# Fitting a helical minibinder to a fungal GRAM domain

The starting design was an 87-residue minibinder that laid its first helix across the strands and an adjoining loop of its target, the GRAM domain of sterol 3-beta-glucosyltransferase from Glomerella lagenarium. All structures and binding outcomes here were computed, not measured.

Target sequence: RFRAHFALPETEKLQATYFGHILRVLPLYGKIYISDKSFCFRSLLPGTRTKLILPLKDIENVDKEKGFRFGYSGLVVVIRGHEEIFFEFGQAEVRDDCAVTLLQ

Starting binder: LSHRQLLRLFVIESAVLYQFVKEDGDEEARRLLIDLYREAKRMSEEDKEILREIFEEMRKELGGEGLREIEEFEKEFWEAVKRVNNN

A model of the two together, with the target as the first chain:
């Protein structure tokens, strides 16, 4: 389950999940998990396994932008003391819902 | 994106969803994947041939566990596309 994937305490409660892409060197499709304390991303792409864990308290802001790819919707997660992390979604509705969940 | 790049993205997204179904029993992934199988079933024979070329390219790029995973998915993909009902 969610907590086992990221080695998180049993007290963390999953709020929502979203499929989308993280933009690093290349776009990587996977699943975003948002709990009451953490923002997590996990990809199971054959040949490439990726996990990311960010405490929500370290997220300074989220910004909606156009994606780098035509027709995609972007979400920029701004981290206190860290770089920005870009995510892309195939539908603006999914991006918007993810942003709302993060700001709760 | 070119048409071929969009089809490559389609294959990649389907492969990822398949792994989430297989490893996690992810029901959202299963629902999304079924939609992609339906979309593939509606594709022209020309586009399906491009998908076959994309699978071949991925096999040449991968090794080890990744290669085994994509080979398994490729087989299941075509079987699932045949089995799925239009909407």
């Amino acid at each position: 389950r969610f907590r086992a994937h990221f080695a998180l305490p049993e007290t963390e409660k999953l709020q929502a999940t979203y499929f989308g892409h993280i933009l690093r060197v290349l776009p990587l499709y996977g699943k975003i998990y948002i709990s009451d304390k953490s923002f997590c991303f996990r990809s199971l792409l054959p040949g490439t396994r990726t996990k990311l864990i960010l405490p929500l308290k370290d997220i300074e802001n989220v910004d909606k932008e156009k994606g780098f790819r035509f027709g995609y919707s972007g979400l920029v997660v701004v981290i206190r003391g860290h770089e920005e992390i870009f995510f892309e979604f195939g539908q603006a509705e999914v991006r918007d819902d993810c942003a709302v969940t993060l700001l709760q | 994106l070119s048409h071929r790049q969009l089809l490559r993205l389609f294959v990649i997204e389907s492969a990822v969803l398949y792994q989430f179904v297989k490893e996690d029993g992810d029901e959202e992934a299963r629902r999304l994947l079924i939609d992609l199988y339906r979309e593939a079933k509606r594709m022209s024979e020309e586009d399906k041939e491009i998908l076959r070329e994309i699978f071949e390219e991925m096999r040449k790029e991968l090794g080890g566990e990744g290669l085994r995973e994509i080979e398994e998915f490729e087989k299941e993909f075509w079987e699932a596309v045949k089995r799925v009902n239009n909407n």

Val16, Leu17 and Phe20 on the binder's first helix covered a hydrophobic patch formed by target Phe19, Tyr29, Leu44 and Leu45. Around it, acidic binder residues paired with target Lys31, Arg42 and Arg49. The second helix leaned on target Phe19, and the fourth reached target Pro46.

## The central patch and its flanks

With Phe20→Thr/Glu28→Thr in the binder, predicted affinity fell sharply from the starting baseline. Phe20 had nestled among target Phe19, Lys31, Arg42 and Leu44, while Glu28, on the second helix, touched target Phe19. The new design could not be placed reliably. A small threonine probably could not fill the ring's space, although the two mutations were not separated.

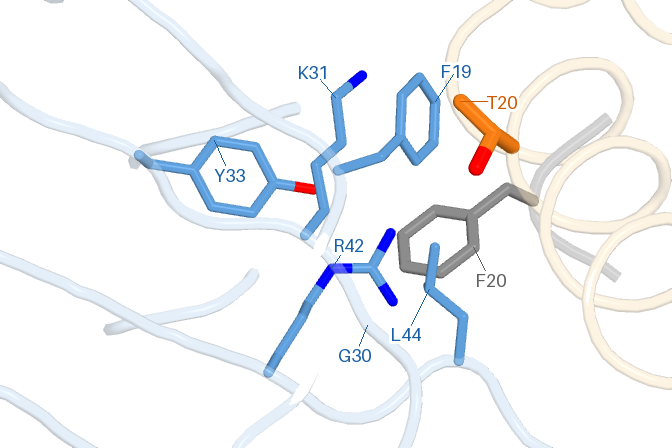
Phe20→Thr, with the old side chain in gray, the new in orange, and target residues including Phe19, Lys31, Arg42 and Leu44 in blue. Each close-up shows one of several predicted models, with close polar atoms joined by dashes; the description keeps to bonds found in a majority of the models.

Set against the baseline, Glu13→Val/Gln19→Tyr was about equal in predicted binding. On the first helix, Val13 kept glutamate's contact with target Tyr29 but lost His21, and Tyr19 lay against target Leu44 and Pro46 as glutamine had. Binder Leu62 came away from target Pro46. The larger ring found no new partner, and the baseline stayed.

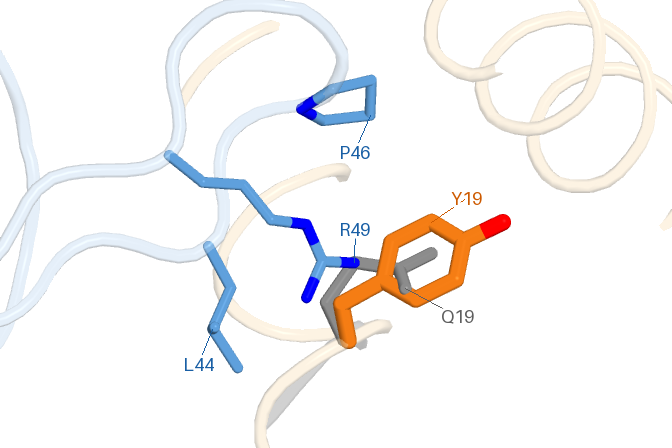
Gln19→Tyr beside target Leu44, Pro46 and Arg49.

Taking on Glu13→Leu/Gln19→Thr brought a large predicted loss of binding. No dependable pose emerged to show what became of the original contacts. Since both positions had just tolerated replacement, the trouble probably lay with these particular side chains. Threonine, for example, is a poor helix former and may have been too short to reach target Leu44 and Pro46.

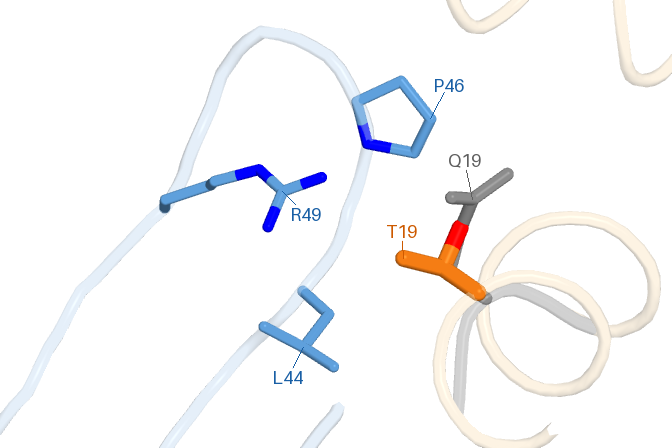
Gln19→Thr with target Leu44, Pro46 and Arg49.

When Glu13→Tyr/Asp26→Tyr went into the binder, modelled affinity dropped steeply. Glu13 had rested on target His21 and Tyr29, and Asp26, in the loop after the first helix, had formed a salt bridge with target Lys31. Losing that charge or accommodating bulky rings could have been responsible, but the new pose was too uncertain to tell.

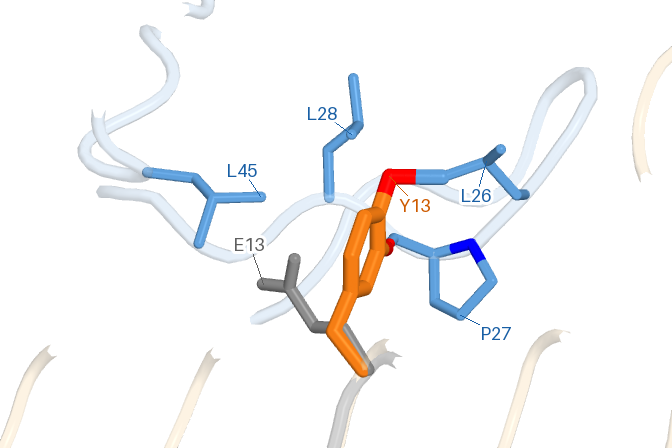
Glu13→Tyr, with the old binder overlaid on the new pose, near target Leu26, Pro27, Leu28 and Leu45.

## Along the target's Leu44 to Arg49 loop

The Gly66→Val design was computed to bind less well than the baseline. Glycine, on the fourth helix, had only grazed target Pro46 and Gly47, whereas valine pressed against both. New contacts appeared elsewhere, including a salt bridge from binder Glu28 to target Lys31. However, binder Leu62 and Glu69 left target Pro46, and Glu69 lost its bridge to target Arg49. The branched side chain may have wedged the helix away from the loop.

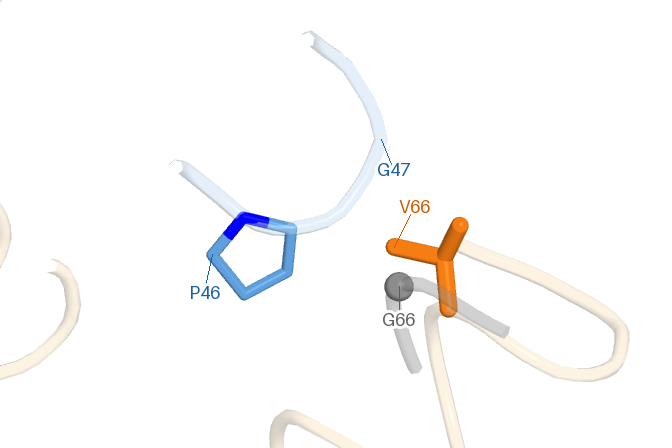
Gly66→Val next to target Pro46 and Gly47.

Adopting Glu23→Ile/Glu69→Val meant a loss of predicted binding. Ile23 still touched target Leu44 and Val69 still touched target Pro46, but neither could replace the glutamates' salt bridges to target Arg49. Binder Gln19 also lost target Pro46, and binder Phe20 lost target Arg42. Hydrophobic contact seemed a poor substitute for charge pairing here.

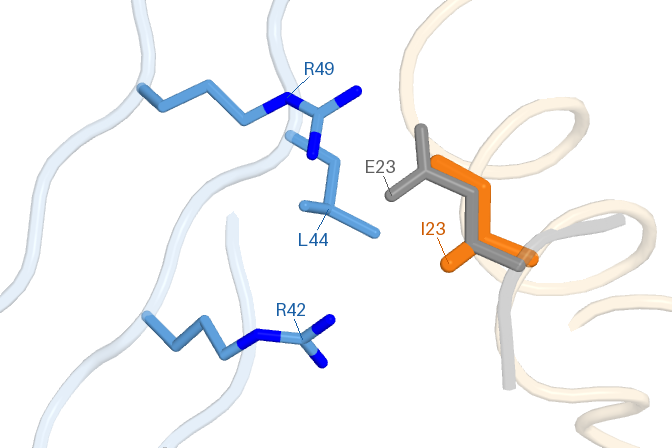
Glu23→Ile among target Arg42, Leu44 and Arg49.

Putting Val16→Leu/Phe20→Leu into the binder lowered predicted affinity drastically. Val16 had sat against target Tyr29 and Leu45, one helical turn from Phe20, and the altered binder had no trustworthy placement. Both mutations preserved hydrophobicity, which suggested that shape mattered too at one or both sites.

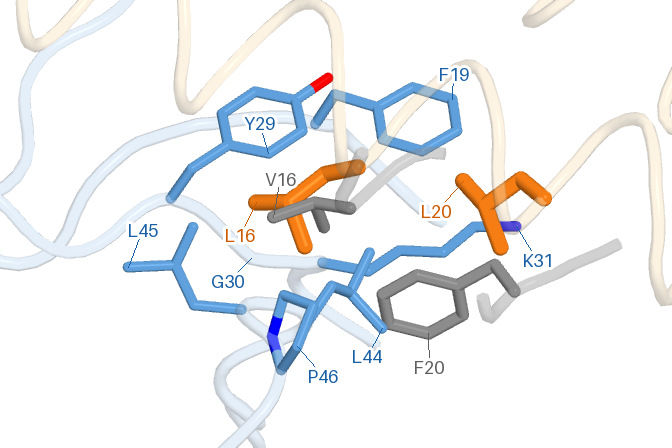
Val16→Leu/Phe20→Leu with target Phe19, Tyr29, Lys31, Leu44 and Leu45.

## The first helix, from target Arg42 to Leu45

Compared with the baseline, Asp24→Glu was superior in predicted binding. Near the end of the first helix, glutamate kept aspartate's hydrogen bond to target His5 and salt bridge to target Arg42. At the opposite end, binder Leu6 gained target Arg69 and binder Leu9 gained target Pro27, while binder Glu23 and Leu62 lost their packing against the target loop. The longer side chain may have let the helix settle differently. This design became the baseline.

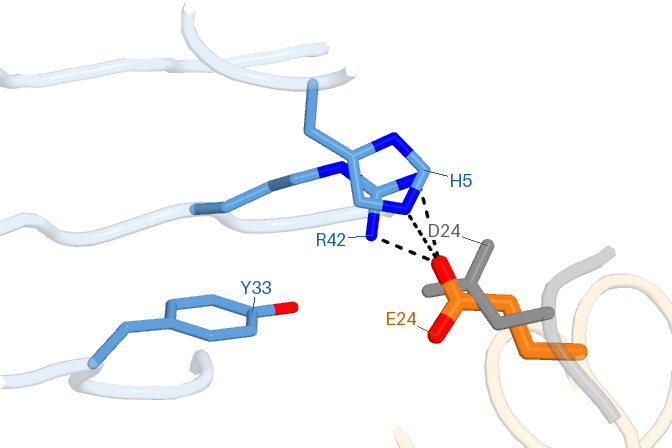
Asp24→Glu with target His5, Tyr33 and Arg42.

Adding Ile12→Glu/Gly66→Ala improved modelled binding. Glu12 lay against target Leu45 as isoleucine had, presumably using its methylene groups. Ala66 made firmer contact with target Pro46 than glycine had, and binder Leu62 returned to that proline as binder Ile70 left it. A methyl group may have fitted where valine was too large, though neither mutation could be credited alone. Both were carried forward.

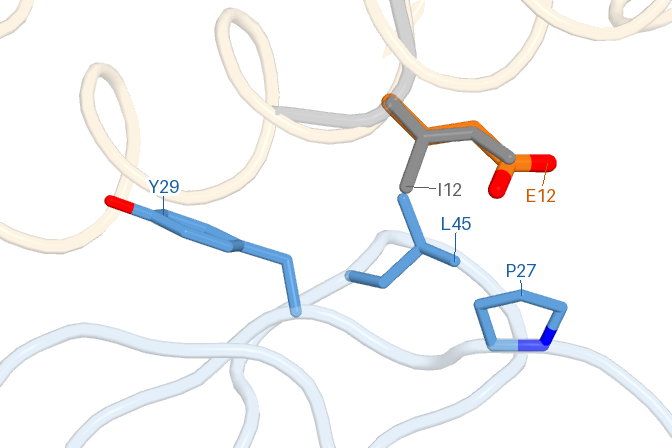
Ile12→Glu near target Pro27, Tyr29 and Leu45.

With Val16→Thr in the binder, predicted affinity held. Threonine, similar to valine in shape but more polar, kept target Tyr29 and lost Leu45 at little apparent cost. The baseline retained valine.

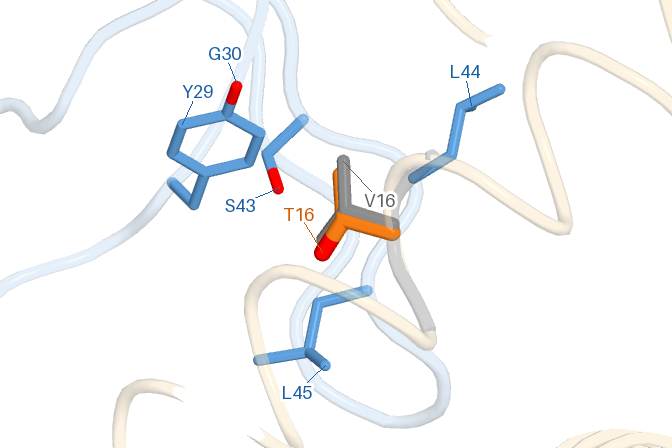
Val16→Thr with target Tyr29, Ser43, Leu44 and Leu45.

The Val16→Ile design was practically indistinguishable from the baseline in computed binding. Isoleucine reached the same target residues, Tyr29 and Leu45, while binder Gln19 lost target Pro46. Valine stayed, and the similar showing of all three residues suggested that beta-branched side chains suited this site.

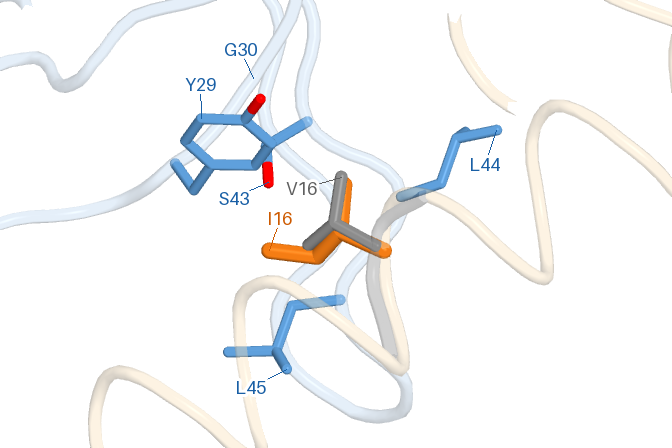
Val16→Ile with target Tyr29, Ser43, Leu44 and Leu45.

Reverting with Glu12→Ile/Glu24→Asp weakened predicted binding. Ile12 still met target Leu45, and Asp24 kept target Arg42 but lost the hydrogen bond to His5. Binder Leu6, Leu9 and Leu62 lost their contacts, although binder Phe20 and Glu23 regained packing on target Arg42 and Leu44, respectively. Ala66 was still present, so at least one of the glutamates apparently helped, and both stayed in the baseline.

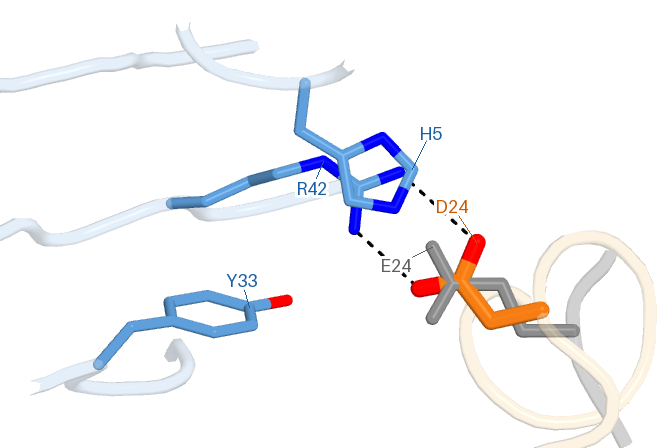
Glu24→Asp beside target His5, Tyr33 and Arg42.

## The rim of the interface

When Leu1→Met/Glu69→Gln was introduced, expected affinity stayed about level. At the binder's N terminus, methionine kept target Arg69 and traded Phe68 for Pro27. Binder Gln69 remained on target Pro46 without the salt bridge to Arg49, perhaps tolerably because binder Glu23 still paired with that arginine. Neither mutation was kept.

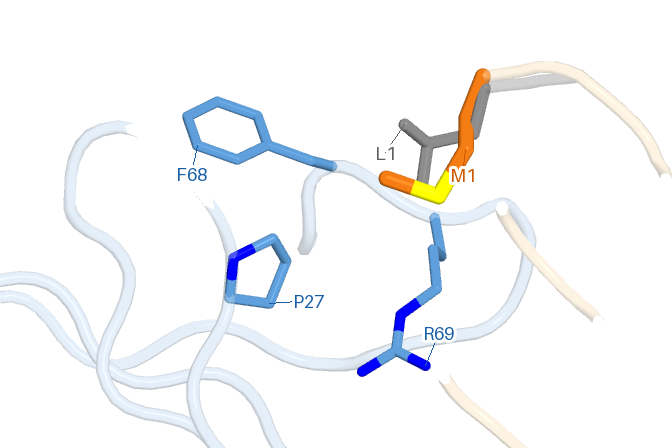
Leu1→Met near target Pro27, Phe68 and Arg69.

Taking on Glu24→Asp/Leu32→Lys gave a slight improvement in predicted binding. Asp24 again held target Arg42 without His5, and binder Phe20 and Glu23 recovered their packing on target Arg42 and Leu44. On the second helix, Lys32 touched target Phe19 as leucine had. Lysine can lay its carbon chain on a ring while its charge stays in water, but the contacts did not clearly explain the gain. This design became the baseline.

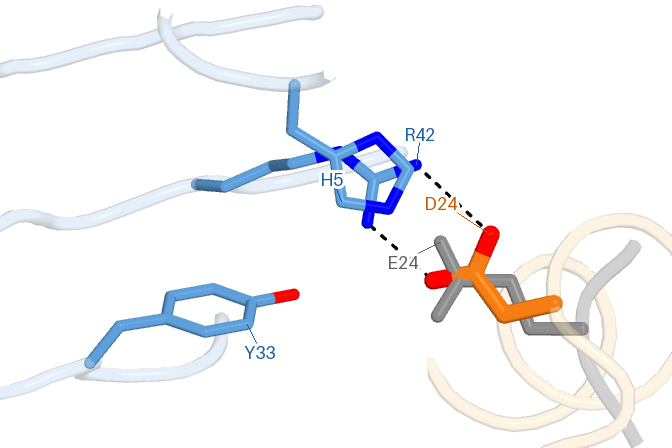
Glu24→Asp with target His5, Tyr33 and Arg42.

Against that baseline, Leu9→Val/Asp24→Glu came out about even in modelled binding. Early in the first helix, Val9 kept target Pro27 and exchanged Arg69 for His21. Glu24 restored the hydrogen bond to target His5, but binder Phe20 and Glu23 gave up the packing they had just recovered. These trades may have cancelled, and the baseline stood.

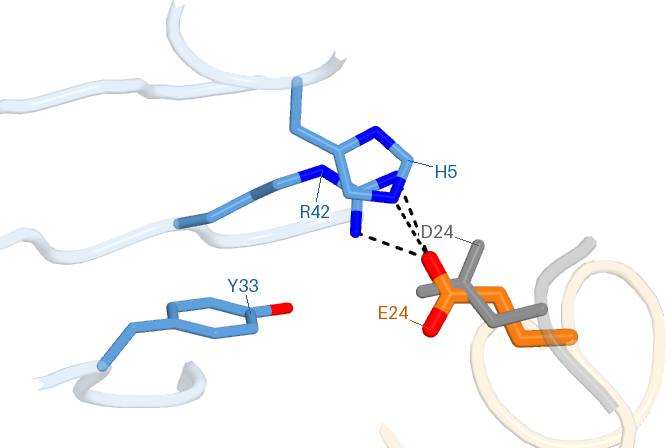
Asp24→Glu beside target His5, Tyr33 and Arg42.

## The interface as a whole

The best design carried Ile12→Glu/Leu32→Lys/Gly66→Ala. It had a confidently modelled interface and was predicted to bind far better than the start.

Final binder: LSHRQLLRLFVEESAVLYQFVKEDGDEEARRKLIDLYREAKRMSEEDKEILREIFEEMRKELGGEALREIEEFEKEFWEAVKRVNNN

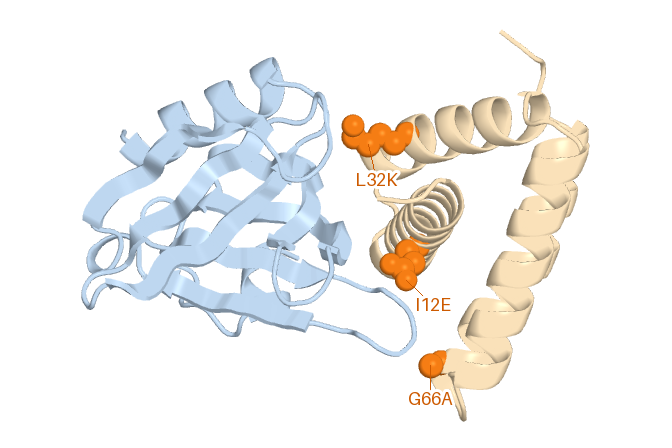
The final complex, with the target in pale blue, the binder in pale orange, and side chains that differ from the start as orange spheres.

The predictions favored a helix with Val16, Leu17 and Phe20 over the target's hydrophobic patch. Binder position 16 accepted valine, threonine or isoleucine. An aromatic ring at 20 looked worth keeping, since both designs lacking it fared far worse, though each carried another mutation.

At the edges, they favored acidic binder residues facing the target's positive charges: Asp26 at Lys31, aspartate or glutamate at position 24 for Arg42, and Glu23 at Arg49, with glutamate or glutamine at binder position 69. A small Ala66 against target Pro46, Glu12 against target Leu45 and Lys32 against target Phe19 all belonged to favored pairs of mutations. The predictions argued against valine at 66, against removing both acids facing target Arg49, and against combining Leu13 with Thr19 or Tyr13 with Tyr26 in the binder.